The target is a protein of the Fic/DOC family from an unclassified Methanothrix, and the sequence used here may be a single domain of it. Many Fic proteins modify other proteins by attaching part of a nucleotide to them.

Target sequence: MEKLTEEKVTQIHDFLIAEMGGNPGIRDRATLYFLVEAINHEKDLFRKAAYALFLADRHPFWDGQKRTAFALADFILRENSYRFNRDDRTEIMRVIIRIAEYRCPEGEVIDAIAEWIKKKALMLE

The site on the target is mostly helical. One helix offers K8, Q11, I12, F15, L16, E19 and M20; others supply R67, F70, A71, D74 and F75, then R89, I92 and M93. A loop running from R83 to R86 adds F84 and N85. The surface is therefore greasy in its middle, rich in arginine on one side, and marked by an acidic residue, E19, on another.

The binder is an 88-residue minibinder, and its first helix supplies most of the contacts.

Starting binder sequence: SKEEVRSQMRLFLHLLRFLYFMFPDISAERFREIILRDGERMANLFSDESDSEELSRFRKKVRRMADSPDDEEAFWDSDDDLDFFDDD

Modelled complex:
């Protein structure tokens, strides 16, 4: 799998802002950098996708954190022959909102989120 | 570079697909309109950095996505990408 970059995450974010609204821009470059590095160092696919959802908690952009988190996790899955089911979109957004609002220590919840993602992911044929 | 342009084309196709995924009430007709409009806008942005064959393949993928929005495999199929470099 190709290494994730800050530029690619920013491209995802900027696209979603342009199409769905919100204030553009990076709020905290260091936060964005550390998120990308954490995702790249994780070897398990579903843990990588779980860390991508924590973009919603880390808040590297001014707006669009939850949308970007969702799109990034889905992009990671699709690059590895998986995808989210469109029928689960509301449940997935609910999980992302909880990540953004409840500040759970990621070390305590990351494996549970990864297991949940694994149950929701569909293999691409 | 050509590799960077292809990577951006793939990312853009993914993001167009993701819009369909995110809009709970979007009709196939409205999705088609958005995809064709946004796809052509992006094709124009790629025109300076891509050859005509890559651009033609991009437009074909956009049109296929617009015509078959539920076909999840259409834009991650790397074999189709390789076949399209061998122009008929």
């Amino acid at each position: 799998m190709e290494k994730l970059t800050e530029e690619k995450v920013t491209q995802i974010h900027d696209f979603l802002i342009a199409e769905m609204g919100g204030n553009p821009g990076i709020r905290d470059r260091a936060t964005l950098y550390f998120l990308v590095e954490a995702i790249n160092h994780e070897k398990d696919l579903f843990r990588k996708a779980a860390y991508a959802l924590f973009l919603a908690d880390r808040h590297p952009f001014w707006d669009g954190q939850k949308r970007t988190a969702f799109a990034l996790a889905d992009f990671i899955l699709r690059e590895n022959s998986y995808r989210f089911n469109r029928d689960d979109r509301t449940e997935i957004m609910r999980v992302i909102i909880r990540i953004a609002e409840y500040r759970c220590p990621e070390g305590e919840v990351i494996d549970a989120i990864a297991e949940w993602i694994k149950k929701k992911a569909l293999m691409l044929e | 570079s050509k590799e960077e342009v292809r990577s951006q084309m793939r990312l853009f196709l993914h993001l167009l697909r993701f819009l369909y995924f995110m809009f709970p009430d979007i009709s196939a007709e409205r999705f088609r309109e958005i995809i064709l409009r946004d796809g052509e806008r992006m094709a124009n942005l790629f025109s300076d950095e891509s050859d005509s064959e890559e651009l033609s393949r991009f437009r074909k993928k956009v049109r296929r996505m617009a015509d078959s929005p539920d076909d999840e495999e259409a834009f991650w199929d790397s074999d189709d990408d390789l076949d399209f470099f061998d122009d008929d």

Nothing described here has been made or tested in a laboratory: structures and outcomes alike are computed, and every effect on binding is a prediction. Each variant is compared with the working design, meaning the best binder so far.

The first variant combines F to V at position 18, I to V at position 34 and D to S at position 71. Assuming the binder acquires these changes, the complex with the target is predicted to be more stable, so all three enter the working design. In helix 1, F18 packs against the target's L16, F70 and A71; V18 keeps F70 and A71. V34, in helix 2, gains contact with E19, while position 71, in helix 4, touches nothing before or after. A smaller side chain may suit the space beside A71, but the three changes are not separated.

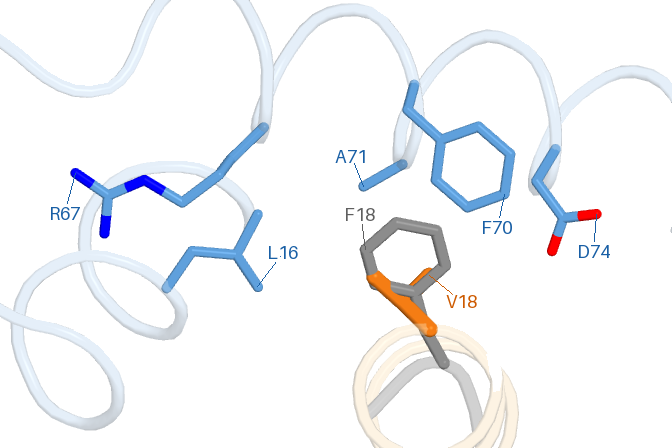
F to V at position 18, with the old side chain in gray, the new one in orange and the target's L16, R67, F70, A71 and D74 in blue. In every panel, a dashed line is a polar contact in that particular model; the discussion ignores those that don't recur across predictions.

The next variant makes one change, V to Y at position 18. As far as binding the target goes, it is predicted to be detrimental, and V18 stays. The valine rests on F70 and A71 of the target, whereas the model does not settle on a position for the tyrosine. Size is the likely problem, since tyrosine is much the larger residue.

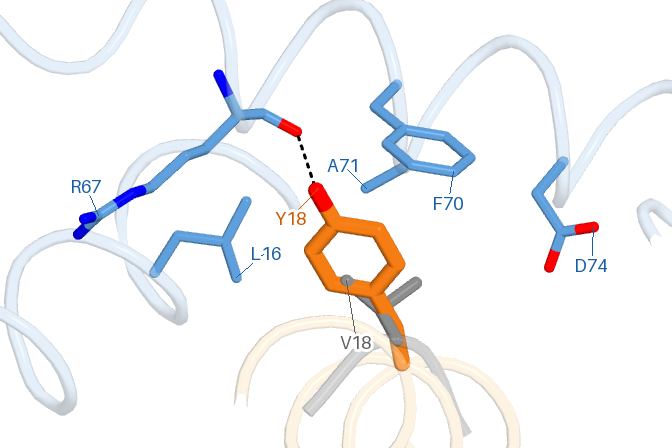
V to Y at position 18, shown with the target's L16, R67, F70, A71 and D74.

Here L becomes F at positions 15 and 19, and R becomes I at position 30. This form of the binder is predicted to grip the target far less tightly, and the working design is unchanged. In helix 1, L15 packs on the target's I12 and F15, and L19 on F15 and M20; in helix 2, R30 forms a salt bridge with E19. None of the replacements has a reliable modelled position. Isoleucine carries no charge to pair with E19, which may account for part of the loss.

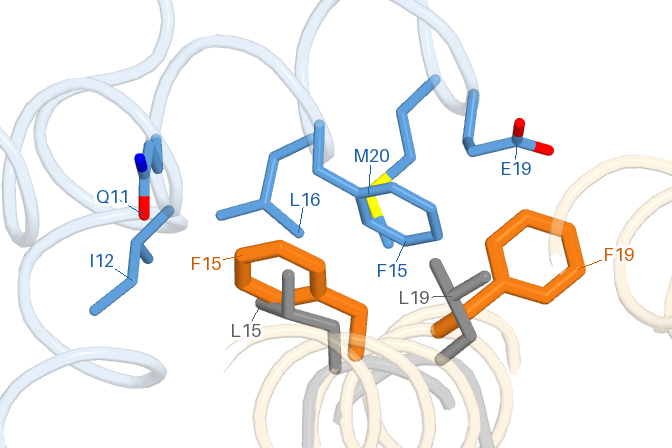
L to F at positions 15 and 19, shown with the target's Q11, I12, F15, L16, E19 and M20.

Another variant carries K to A at position 2, H to S at position 14 and F to M at position 21, all in helix 1. Assuming the binder acquires them, the complex is predicted to be less stable, and they are set aside. K2 has no steady contact with the target, and H14 packs on F75. F21 does much more, lying against F70, R86, R89, I92 and M93. The new side chains are not placed reliably, but methionine lacks the aromatic ring that F21 offers this surface, a plausible part of the cost.

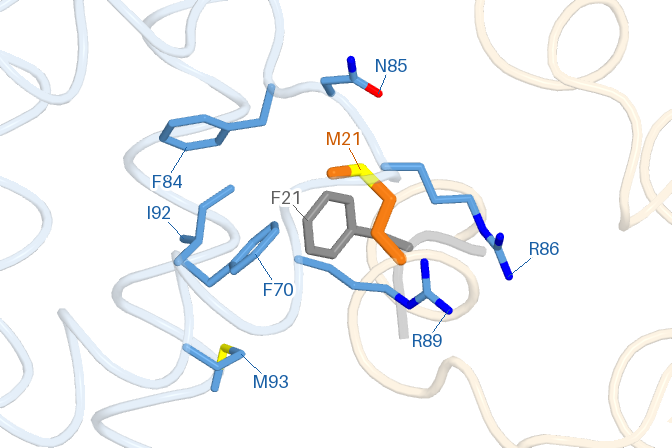
F to M at position 21, shown with the target's F70, F84, N85, R86, R89, I92 and M93.

M to L at position 22 is now paired with E to W at position 72. As far as binding the target goes, the pair is predicted to be beneficial, and both changes are kept. M22, in helix 1, packs on the target's M20 and R67; L22 keeps these and adds F70 and M93. In helix 4, E72 sits near D87, a residue of the same charge, and W72 makes no steady contact. Removing that repulsion may help, as may the wider packing of L22, and the pair cannot be split.

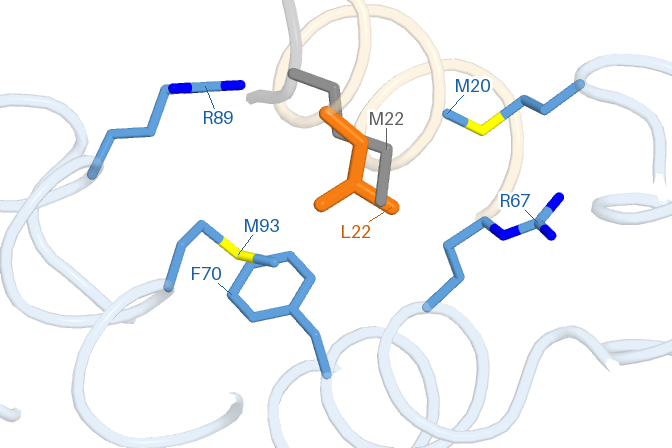
M to L at position 22, shown with the target's M20, R67, F70, R89 and M93.

Y to W at position 20 comes together with W to Q at position 76. This form of the binder is predicted to grip the target about as tightly as before, and neither change is carried forward. In helix 1, W20 still packs on R86. In helix 4, W76 packs on F70, D74, F84 and R86 and hydrogen-bonds to the backbone of F84, all of which Q76 gives up. The contacts do not explain why so large a loss appears to cost so little.

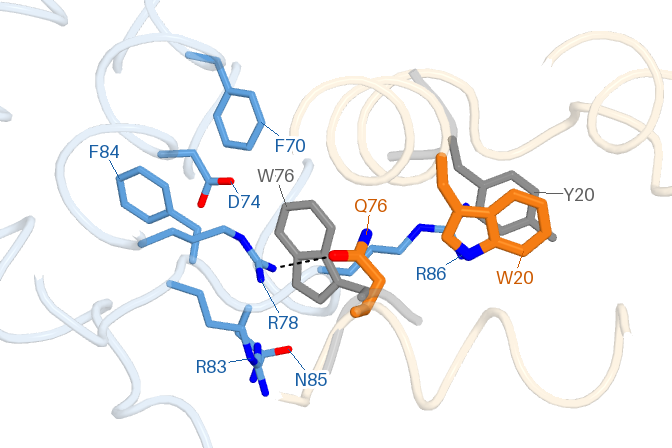
Y to W at position 20 and W to Q at position 76, shown with the target's F70, D74, R78, R83, F84, N85 and R86.

The following variant has Q to R at position 8, F to H at position 21 and E to D at position 73. Assuming the binder acquires them, the complex is predicted to be much less stable, and the working design stands. Q8 loses its hydrogen bond to Q11 on becoming arginine. H21 still reaches F70 and R89 but no longer packs on R86, while D73, in helix 4, packs on R86 more closely than E73 does. Histidine is smaller and more polar than phenylalanine, which may suit this greasy contact poorly.

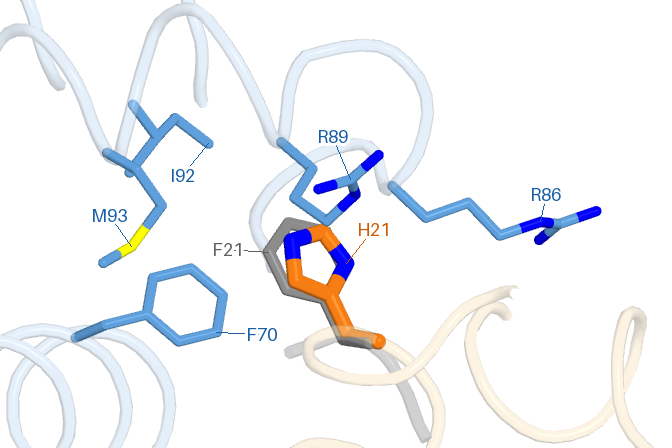
F to H at position 21, shown with the target's F70, R86, R89, I92 and M93.

F to D at position 23, S to T at position 27 and D to N at position 77 are introduced together. As far as binding the target goes, the set is predicted to be beneficial, and it joins the working design. F23, in the loop after helix 1, packs on the target's M20, a contact that D23 all but loses. Position 27 touches nothing steadily. In helix 4, D77 forms a salt bridge with R83, which N77 replaces with a hydrogen bond. These direct contacts do not explain the gain, though R30 now pairs with E19.

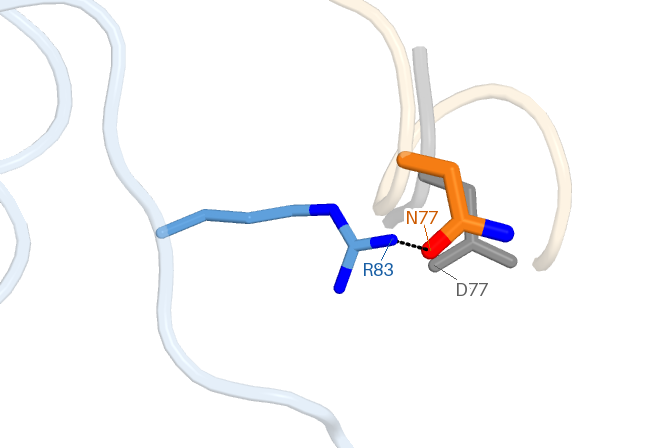
D to N at position 77, shown with the target's R83.

S to Q at position 7 is tried with L to Y at position 22, both in helix 1. This form of the binder is predicted to grip the target about as tightly, and the working design keeps S7 and L22. Position 7 lies at the fringe of the interface with either residue. Y22 retains every contact of L22, with M20, R67, F70 and M93 of the target. The site apparently accepts a larger, partly polar side chain here.

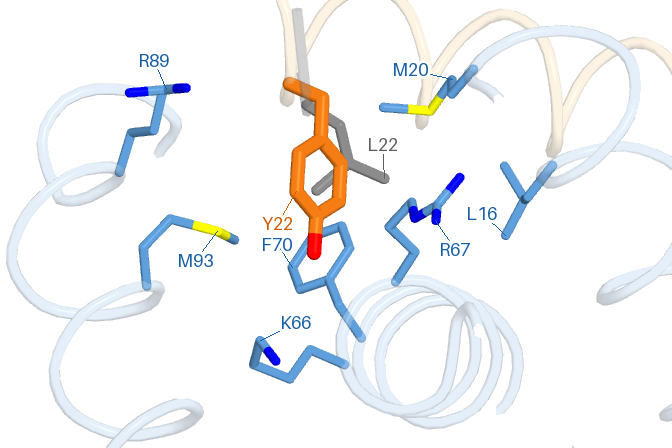
L to Y at position 22, shown with the target's L16, M20, K66, R67, F70, R89 and M93.

Two changes follow at the end of helix 1 and just beyond it: R to D at position 17 and P to F at position 24. Assuming the binder acquires both, the complex is predicted to be much less stable, and neither is adopted. R17 lies against R78 of the target despite their like charges, and D17 turns this into a salt bridge. F24 still packs on R89, as P24 does. By charge alone D17 should help, so the direct contacts leave the result unexplained; elsewhere, F21 loses I92 and W76 loses F84.

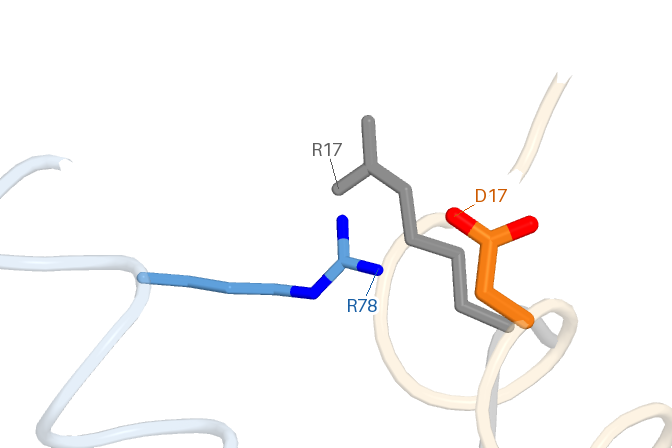
R to D at position 17, shown with the target's R78.

The next set is F to H at position 12, D to S at position 51 and A to E at position 74. As far as binding the target goes, it is predicted to be beneficial, and all three changes are retained. The positions lie in helices 1, 3 and 4, and none has a steady contact with the target before or after. The contacts do not account for the gain, which may arise within the binder itself.

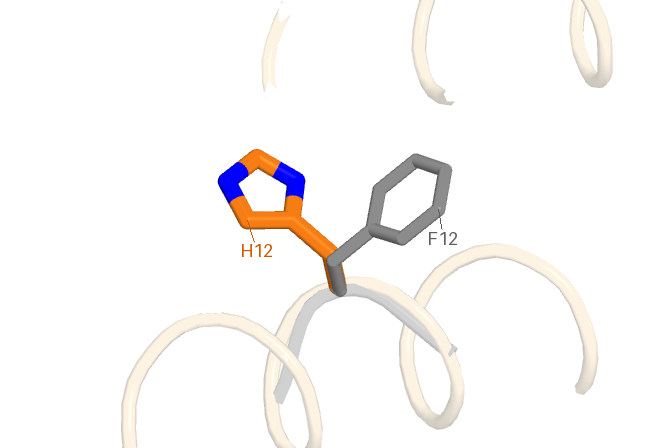
F to H at position 12, where no target residue is close enough to be drawn.

A single change, L to D at position 36, comes next. This form of the binder is predicted to grip the target more tightly, and D36 enters the working design. The position is in helix 2 and has no steady contact with the target as leucine or as aspartate. Other residues shift: Y20 gains a hydrogen bond to R86, and V34 packs on F15, while L11 loses I12 and F75. A charged residue may simply suit a position that touches no target surface.

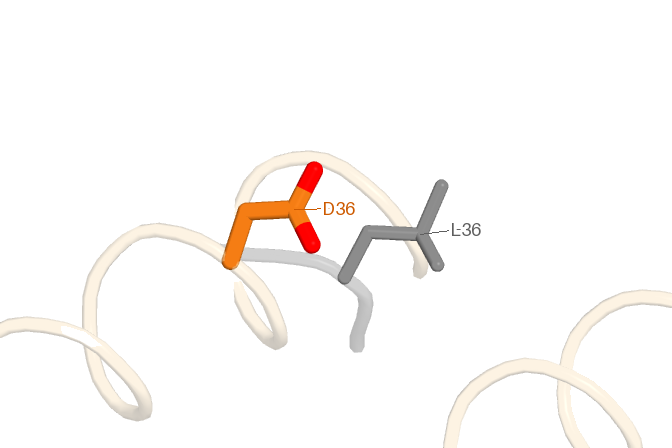
L to D at position 36, where no target residue is close enough to be drawn.

L to W at position 19, Y to E at position 20 and E to P at position 73 are combined. Assuming the binder acquires them, the complex is predicted to be less stable, and the working design is unchanged. W19 keeps F15 and M20 and adds E19. Y20 both packs on R86 and hydrogen-bonds to it; E20 offers a salt bridge instead. In helix 4, P73 loses the salt bridge that E73 makes with the same arginine. At position 20, charge may not make up for the lost aromatic ring.

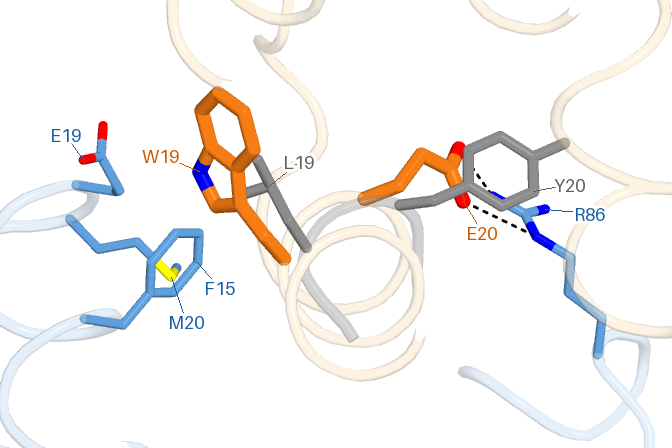
L to W at position 19 and Y to E at position 20, shown with the target's F15, E19, M20 and R86.

N to A at position 77 is tested by itself. As far as binding the target goes, it is predicted to be neutral, and N77 remains. The asparagine packs on R83 and hydrogen-bonds to it; A77 keeps only a hydrogen bond from its backbone. The side chain therefore seems to contribute little at this spot in helix 4.

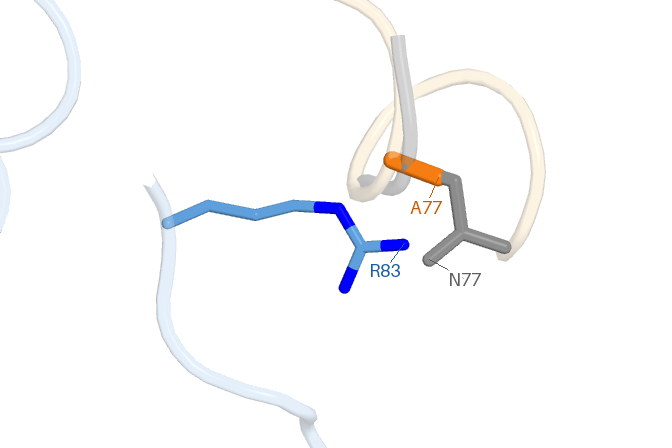
N to A at position 77, shown with the target's R83.

Another variant joins L to V at position 19, F to L at position 21 and E to R at position 73. This form of the binder is predicted to grip the target far less tightly, and it is not carried forward. V19 keeps F15 but loses M20. L21 holds F70 and R86 but gives up R89, I92 and M93. R73 faces R86 with like charge where E73 forms a salt bridge. Lost packing and new repulsion both fit the result, though their shares are unknown.

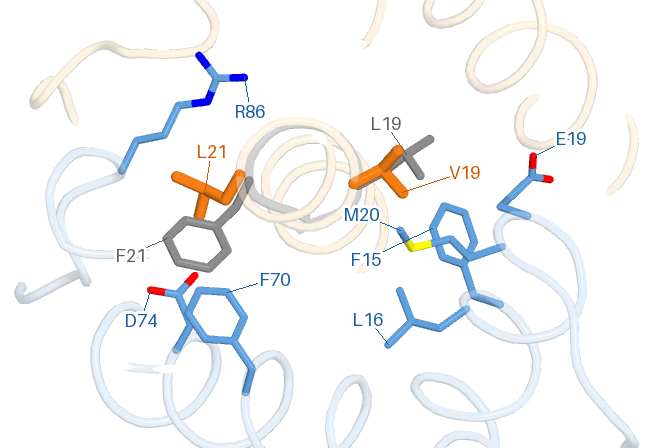
L to V at position 19 and F to L at position 21, shown with the target's F15, L16, E19, M20, F70, D74 and R86.

Y to D at position 20 is paired with D to I at position 38. Assuming the binder acquires both, the complex is predicted to be less stable, and the pair is dropped. D20 exchanges the packing and hydrogen bonding of Y20 for a salt bridge with R86. In helix 2, position 38 packs on F15 with either residue. Aspartate is small and has no ring to lay against the arginine, which may outweigh its favorable charge.

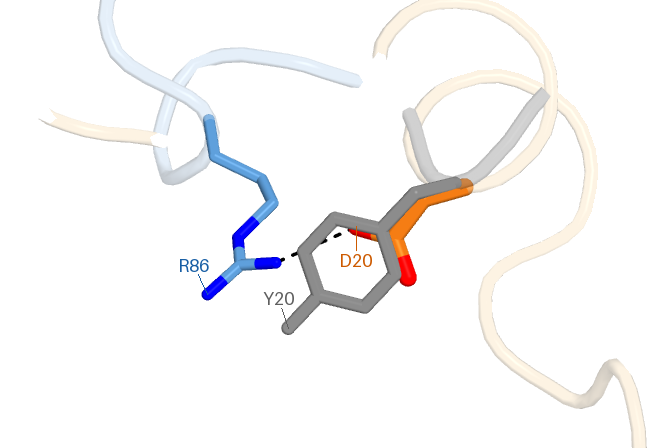
Y to D at position 20, shown with the target's R86.

Q to F at position 8, L to Y at position 11 and D to V at position 79 make up the next variant. As far as binding the target goes, the set is predicted to be detrimental, and the working design keeps its residues. F8 loses the slight contact that Q8 has with Q11. Y11 replaces packing on Q11 with a hydrogen bond to its backbone, and V79, in the loop after helix 4, packs on L124 as D79 does. The direct changes are small; the loss of the salt bridge between E73 and R86 may matter more.

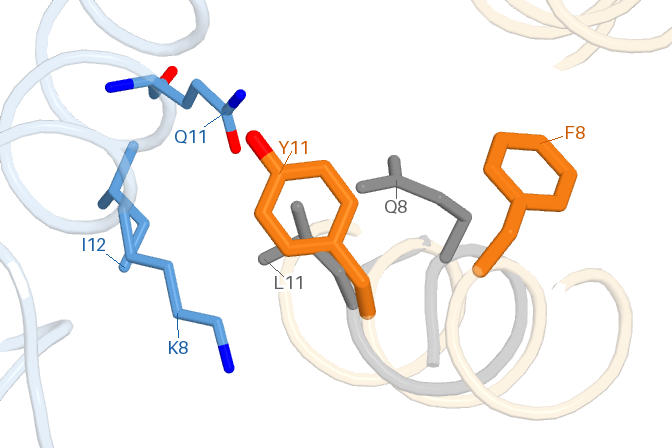
Q to F at position 8 and L to Y at position 11, shown with the target's K8, Q11 and I12.

L to Y at position 15, P to I at position 24 and R to W at position 37 are brought in together. This form of the binder is predicted to grip the target far less tightly, and the working design stays as it is. Y15 still packs on I12 and F15. I24 largely loses the contact P24 has with R89. In helix 2, W37 packs on A18 but cannot form the salt bridge that R37 makes with E19, a likely part of the cost.

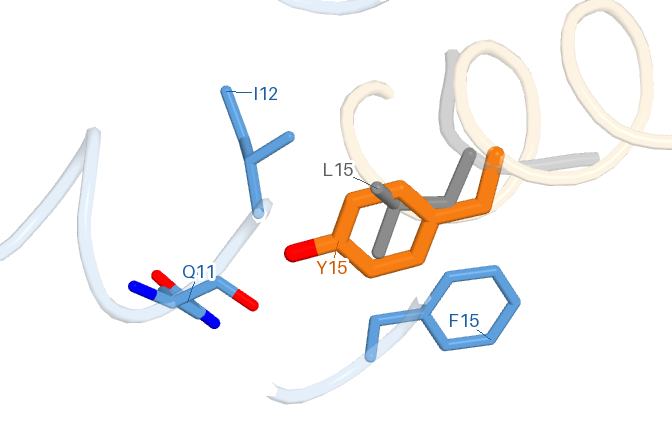
L to Y at position 15, shown with the target's Q11, I12 and F15.

The best design overall is thus the one carrying D36 along with the changes kept before it, and it is predicted to bind far better than the starting binder.

Best binder sequence: SKEEVRSQMRLHLHLLRVLYFLDPDITAERFREVIDRDGERMANLFSDESSSEELSRFRKKVRRMADSPDSWEEFWNSDDDLDFFDDD

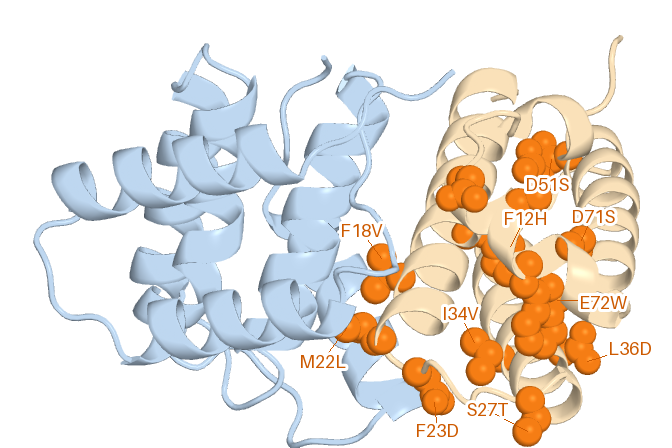
The whole complex, with the target in pale blue, the binder in pale orange and the side chains that differ from the starting design as orange spheres.

Taken together, the predictions favor a binder whose first helix fills the greasy middle of the site with side chains of fitted size. Position 18 wants a small one, valine, beside F70 and A71; tyrosine there is unfavorable even as the only change. Leucine is the safest choice at positions 15 and 19, facing I12, F15 and M20, and phenylalanine at position 21, against F70, R86, R89, I92 and M93. Every replacement tried at these three positions falls in a weaker variant, but always in company, so the individual costs are uncertain. Position 22 is more forgiving: leucine serves well, and tyrosine appears to be tolerated.

Around the rim, the target's charges call for partners, though charge alone is not enough. Position 20 favors an aromatic residue against R86: tryptophan appears acceptable, while both acids come with weaker predicted binding despite their salt bridges. Glutamate at position 73 suits R86, and arginines at positions 30 and 37 suit E19; their replacements appear only in weaker combinations. Proline at position 24 is also best left alone, with the same doubt. The side chain at position 77 looks dispensable, and position 76 may be less critical than its many contacts suggest. Finally, residues that do not touch the target still count, as aspartate at position 36 shows. What to avoid is bulk at position 18, loss of the aromatic ring at positions 20 and 21, and a positive charge at position 73 facing R86.